# A nanobody against a DeoR-like protein with an HTH domain from Bacteroidota

Target sequence: MLKGERQALILSKLQEDKKVLSSDLSMQLNVSEDTIRRDLKELASEGKLLKVHGGAIITSQNLYAYKENEIYDHDKKL

Starting nanobody, numbered sequentially: QVQLQESGGGLVQAGGSLRLSCAASGSSVRFLSIGWYRQAPGKQREFVAISFKRGAFVAGSVKGRFTISRDNAKNTVYLQMNSLEPEDTAVYYCNVVYQGQAYWGQGTQVTVSA

A model of the two together, with the target as the first chain:
Amino acid sequence: MLKGERQALILSKLQEDKKVLSSDLSMQLNVSEDTIRRDLKELASEGKLLKVHGGAIITSQNLYAYKENEIYDHDKKL
Amino acid sequence: QVQLQESGGGLVQAGGSLRLSCAASGSSVRFLSIGWYRQAPGKQREFVAISFKRGAFVAGSVKGRFTISRDNAKNTVYLQMNSLEPEDTAVYYCNVVYQGQAYWGQGTQVTVSA
């Protein structure tokens, strides 16, 4: 599995579940937990998630930006 | 505890189609993320697709040919494989993480002949 593809999958799961655990991701994706921790660190440095102990959660900035964009898009569809 | 059983594998000519099933017991699939993986002889296990509770993610190498779906009434996740190629020959496994434990099925063989 390519790194970029794995990271896109992690973000998709995070959007569904709002939180992810490194141990669960390691077992589900069949990769080392160190690989997952490096992925989460890289994604956090890019502002795409918030690292917490043992995993990650959706950021408030992502939630805020998402809601603002949805409101703008609905107005444009008038 | 969850048990997974794959089925639907077999021998098919290139260009053909198969539908694999991952039947779960011990928990409802509507609460689970169920993944599909494959392993060809002498190769590492490769990600194919995952069904989340509502969405899905498909590996780029099979996107457009493979789709994943679920039937909550049958407690089963399906992998529809179209336009099969000899390179798709592998043992196909499904997996799940439930309550901090990984569960894998026993696998189903898919063989694609030229």

All structures and binding effects here were computed rather than measured, and the predictions may be mistaken.

## The CDR3 edge and the CDR2 face

For Ala102→Val, the predicted change in binding was a large decrease. Ala102, in the binder's CDR3, had rested against target Met27. The variant could not be placed reliably on the target, so crowding by the branched valine was only a conjecture. The starting design remained the reference, the best design so far.

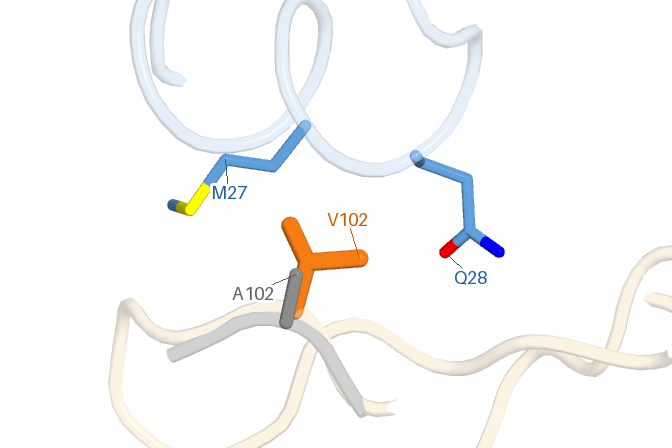
Ala102→Val laid onto the earlier pose near target Met27 and Gln28, with the old side chain gray, the new one orange and target residues blue. Dashes in these pictures mark polar contacts in a single prediction; the text follows the consensus of the predictions, so the two can differ.

With Phe57→Trp and Val97→Pro, predicted binding was far weaker than for the reference. In CDR2, Phe57 had covered target Glu5, Ala8 and Leu9, while Val97 in CDR3 had lain against target Asp24, Met27 and Gln28. No dependable pose emerged, and either the larger ring or proline's backbone constraint could have been responsible.

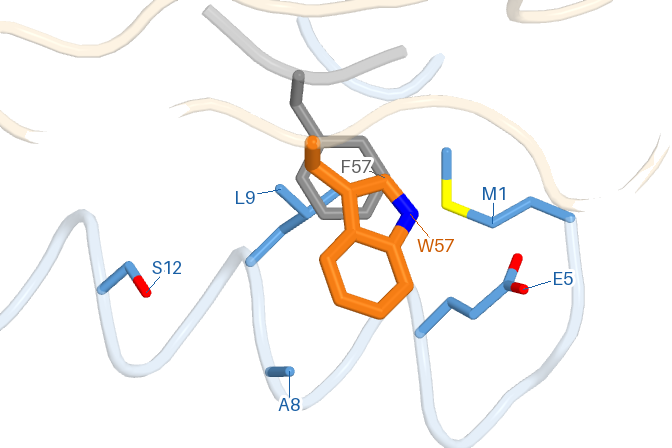
Phe57→Trp beside target Met1, Glu5, Ala8, Leu9 and Ser12.

Ser28→Leu and Gly55→Ser yielded a looser binder in the model. Binder position 28, in CDR1, made no lasting contact with either side chain. Ser55 in CDR2 kept glycine's backbone hydrogen bond to target Glu16 and added one through its hydroxyl, but framework Trp104 lost target Asn30. These contacts did not clearly explain the decline.

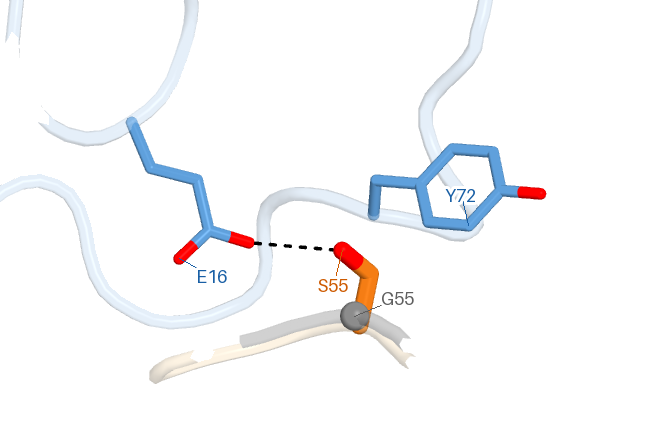
Gly55→Ser near target Glu16 and Tyr72, with the old binder laid onto the new pose.

Bearing Phe57→Thr and Asn95→Tyr, the binder was predicted to bind much less strongly. The edits removed the ring over target Leu9 and the CDR3 amide that had hydrogen-bonded to both the backbone and side chain of target Gln28. Either loss might have mattered, but the modelled complex was too uncertain to tell.

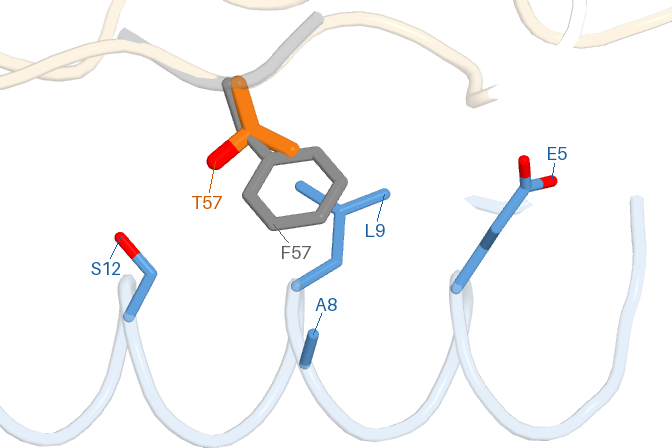
Phe57→Thr beside target Glu5, Ala8, Leu9 and Ser12.

Ile50→Leu and Gly100→Lys left predicted binding essentially unchanged, and the reference stood. Leucine in CDR2 met target Leu9 and Gln28 as its isomer had, although binder Phe52 slipped off Leu9. Lysine in CDR3, like glycine, only grazed target Asp24 and Met27, forming no salt bridge.

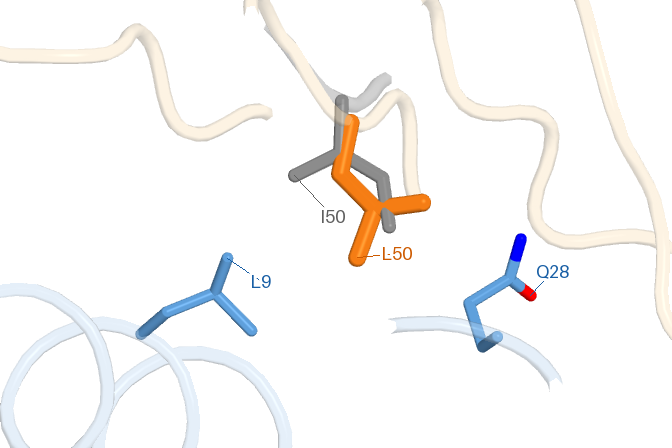
Ile50→Leu beside target Leu9 and Gln28.

For Ile50→Met and Phe52→Val, the computed change was a steep drop in binding. Methionine reached further, adding target Leu29. However, CDR2's Phe52 had spanned target Leu9, Ser12, Lys13 and Glu16, and valine retained only Glu16. Binder Gly55 also lost its bond to Glu16, and Phe57 shifted from target Glu5 toward Ser12. Thinner coverage of this helix was a plausible cause, though neither edit was tested alone.

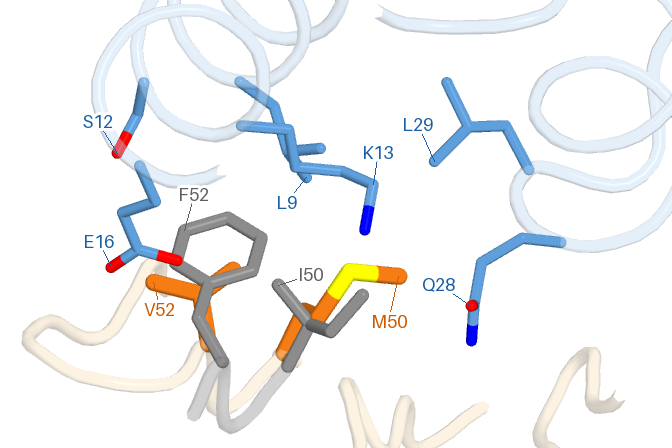
Phe52→Val and Ile50→Met among target Leu9, Ser12, Lys13, Glu16, Gln28 and Leu29.

## Around target Lys13 and Asp24

With Ser33→Asp and Gly100→His, modelled binding was stronger than for the reference. In CDR1, Ser33 had hydrogen-bonded to target Lys13 and, through its backbone, to Gln28. Aspartate instead formed a salt bridge with Lys13, despite the like charge of nearby target Asp17. His100 hydrogen-bonded to target Asp24, which glycine had only brushed. Binder Arg54 also gained a salt bridge to target Glu16, while Gly55 lost its bond there. Better polar pairing probably lay behind the gain, and both edits entered the new reference.

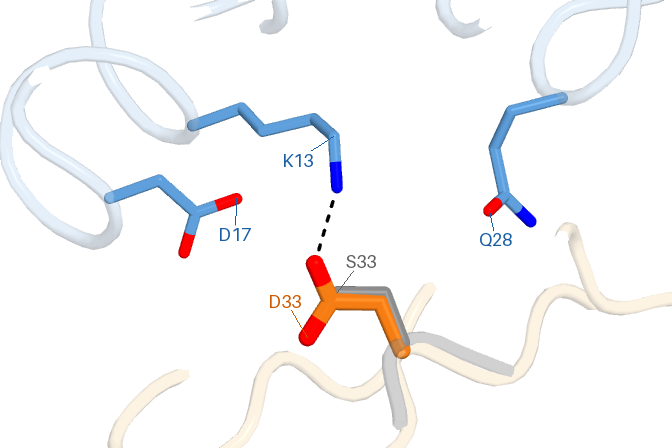
Ser33→Asp beside target Lys13, Asp17 and Gln28.

Phe52→Leu and Ala102→Val yielded a tighter predicted binder, and both were carried forward. Leu52 touched only target Lys13, while Val102 kept alanine's contact with target Met27. Binder Lys53 settled against target Glu16 and Phe57 against Ser12, but framework Phe47 left target Leu9. The contacts offered no clear explanation. Since Ala102→Val alone had fared very poorly in the starting design, its effect apparently depended on the other edits present.

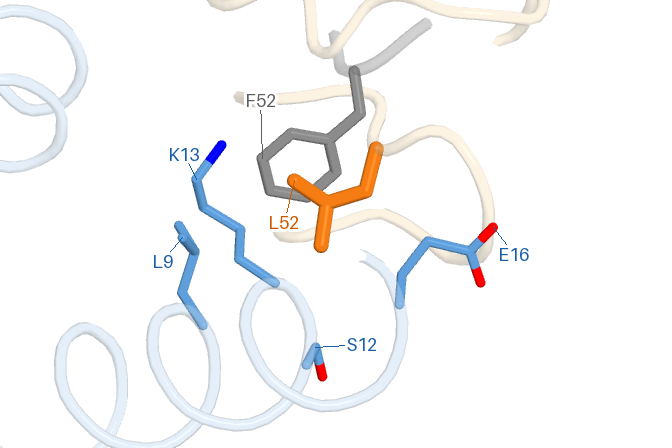
Phe52→Leu beside target Leu9, Ser12, Lys13 and Glu16.

Bearing Phe31→Asp and Gln99→Glu, the binder was expected to bind with about the same strength, and neither edit was kept. These CDR1 and CDR3 positions had no persistent target contact before or after, so the added charges found no partners. Binder Leu52 picked up target Ser12 without evident benefit.

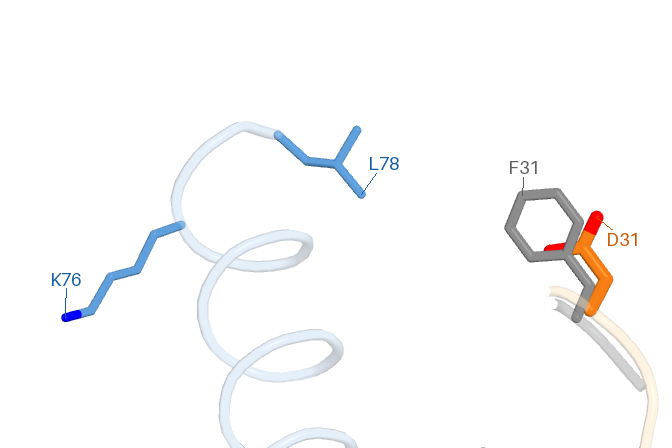
Phe31→Asp with target Lys76 and Leu78.

## Along the target's helices

Phe57→Asn and Val97→Phe greatly weakened predicted binding. The small, polar Asn57 kept target Leu9 but gave up Ala8 and Ser12. Phe97, despite its size, lost target Met27 while retaining Asp24 and Gln28. Binder Ile50 and His100 also lost their packing against Gln28 and Asp24, respectively. The pair seemed to spoil the fit on both sides of the site.

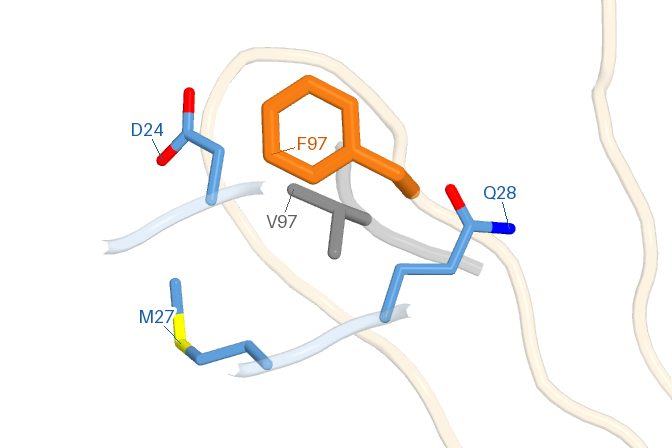
Val97→Phe beside target Asp24, Met27 and Gln28.

For Gly55→Ser alone, the predicted change in binding was an increase, and this candidate became the reference. Gly55 by then had no stable contact, whereas serine hydrogen-bonded to target Glu16 through both backbone and hydroxyl. Binder Leu52 extended to target Ser12 and Glu16, and Phe47 regained Leu9, although Lys53 stopped packing against Glu16. A small hydroxyl donor appeared to suit that carboxylate, so the earlier decline with this edit may have reflected Ser28→Leu or the different background.

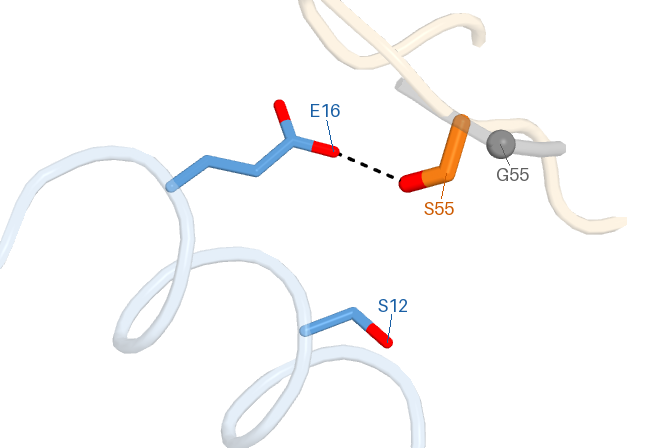
Gly55→Ser beside target Ser12 and Glu16.

With Phe57→Ile, computed binding strength was level with the reference, which kept its phenylalanine. Isoleucine held target Leu9 but not Ala8 or Ser12, suggesting that nonpolar contact with Leu9 mattered more than the ring's full reach.

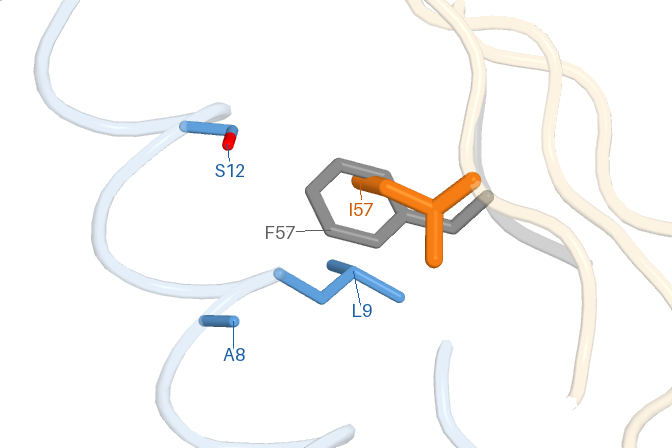
Phe57→Ile beside target Ala8, Leu9 and Ser12.

## The margins of the site

Val58→Ile yielded a binder predicted to be equivalent to the reference and was set aside. Neither side chain at this CDR2 position engaged the target consistently, so the extra carbon apparently had nothing to bury itself against.

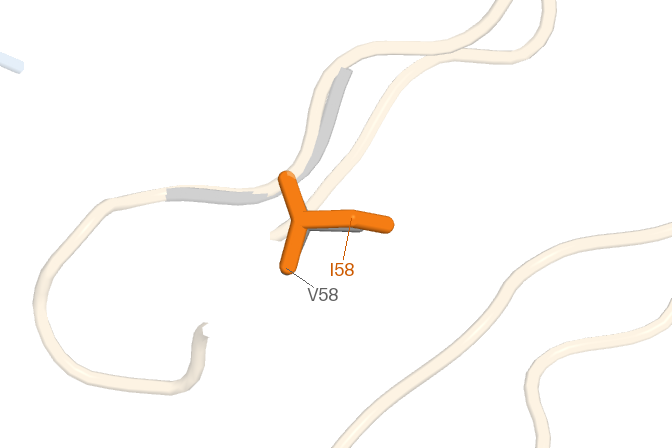
Val58→Ile, with the old binder laid onto the new pose and no target residue close enough to draw.

Bearing Gln101→Tyr, the binder showed about the same modelled strength, and the reference was retained. Both side chains at this CDR3 position merely skimmed target Met27, so the aromatic ring added no appreciable packing.

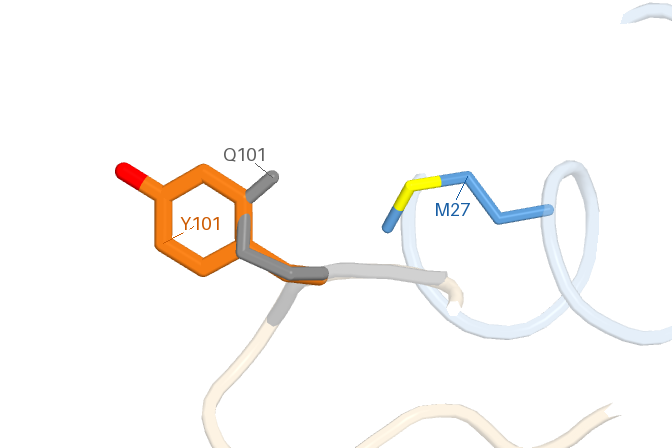
Gln101→Tyr near target Met27.

## Around target Gln28 and Glu16

Gly35→Leu and His100→Val sharply weakened computed binding, and no trustworthy pose was found. Gly35 in CDR1 had sat just within reach of target Gln28, perhaps leaving little room for leucine. Valine, meanwhile, could not reproduce histidine's hydrogen bond to target Asp24. The effects could not be separated.

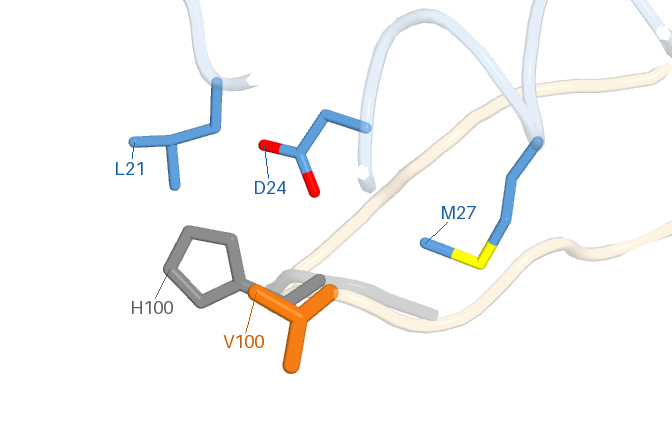
His100→Val laid onto the earlier pose near target Leu21, Asp24 and Met27.

For Leu52→Lys and Asn95→Ser, the expected change in binding was a large loss, with the binder's placement unresolved. Leu52 had lain against target Ser12, Lys13 and Glu16, so a lysine there risked repelling Lys13. The shorter Ser95 may have been unable to match asparagine's bonds to target Gln28.

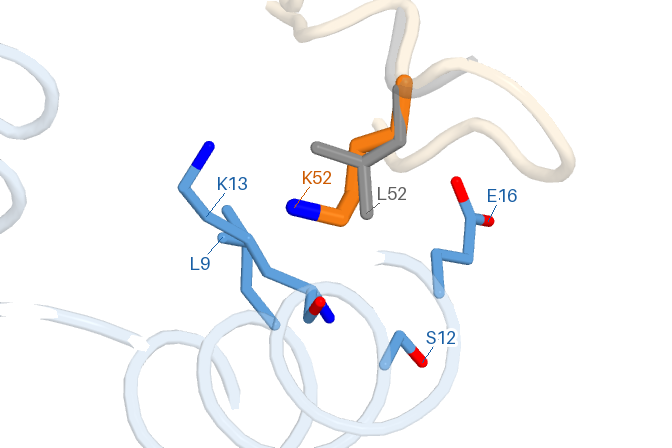
Leu52→Lys laid onto the earlier pose near target Leu9, Ser12, Lys13 and Glu16.

With Ser55→Glu and Gln101→Trp, predicted binding fell far below that of the reference. The pose shifted, and neither new side chain held the target. Serine's hydrogen bonds to target Glu16 vanished, as did binder Arg54's packing there and the slight contact between position 101 and target Met27. Binder Lys53 moved clear of target Lys13's like charge, but repulsion between Glu55 and Glu16, or tryptophan's bulk, may have outweighed that relief.

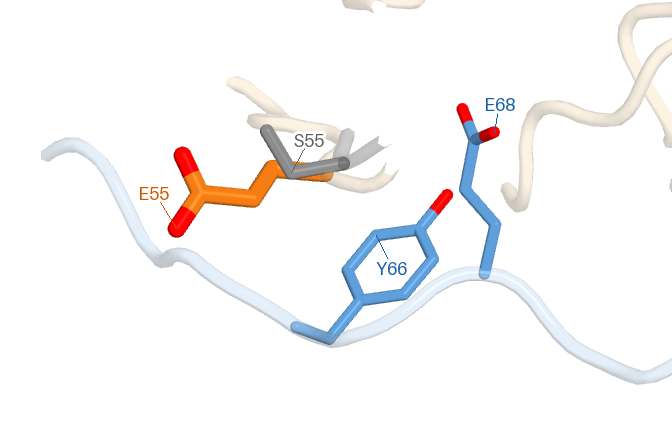
Ser55→Glu with target Tyr66 and Glu68, the old binder laid onto the new pose.

## Over target Leu9

Phe57→Met yielded predicted binding comparable to the reference and was not adopted. Methionine kept target Leu9 and traded Ala8 and Ser12 for Glu5, while binder Leu52 gained Leu9 as Phe47 lost it. Like isoleucine, this flexible nonpolar side chain seemed an adequate substitute for the ring.

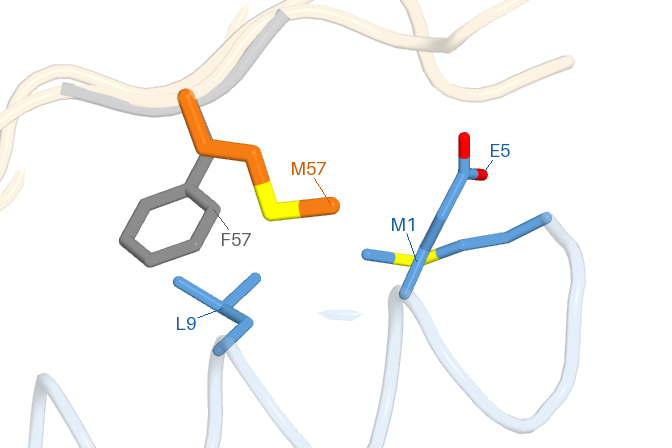
Phe57→Met near target Met1, Glu5 and Leu9, with the old binder laid onto the new pose.

## The resulting interface

The best design overall combined Ser33→Asp, Phe52→Leu, Gly55→Ser, Gly100→His and Ala102→Val. It was predicted to bind far more strongly than the starting design, with a confidently modelled interface.

Final sequence: QVQLQESGGGLVQAGGSLRLSCAASGSSVRFLDIGWYRQAPGKQREFVAISLKRSAFVAGSVKGRFTISRDNAKNTVYLQMNSLEPEDTAVYYCNVVYQHQVYWGQGTQVTVSA

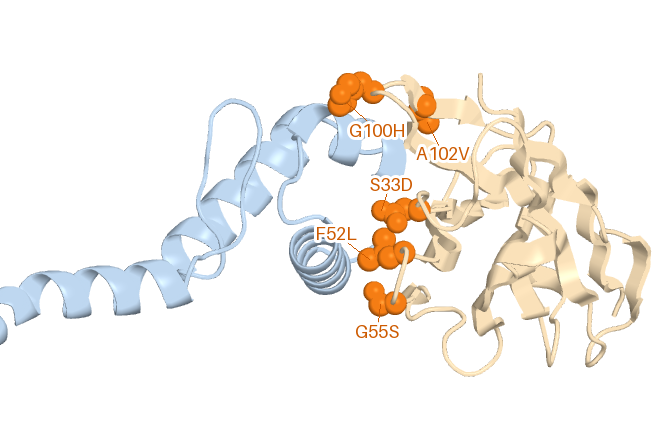
The final complex, with the target pale blue, the binder pale orange and the side chains that differ from the start as orange spheres.

The predictions favored nonpolar cover for target Leu9, supplied by binder Phe47, Ile50 and Phe57, with isoleucine or methionine serving equally at 57. Binder Leu52 lay along the same helix, and Val97 and Val102 met target Met27. Framework Tyr37, Gly60 and Trp104 completed the site at target Gln28 and Leu29, Glu5 and Asn30, respectively.

Around this packing, the models favored matched polar partners from the binder: Asp33 for target Lys13, Lys53 for Asp17, Ser55 for Glu16, Asn95 for Gln28 and His100 for Asp24. Of these, only the serine's benefit was isolated.

Edits at the binder's peripheral positions 31, 58 and 99, and tyrosine at 101, offered no predicted gain. The choices to avoid, all inferred from paired edits, were bulk at 35, valine or lysine at 52, an acid at 55, small polar residues or tryptophan at 57, proline or phenylalanine at 97, and loss of the hydrogen-bonding side chains of Asn95 and His100.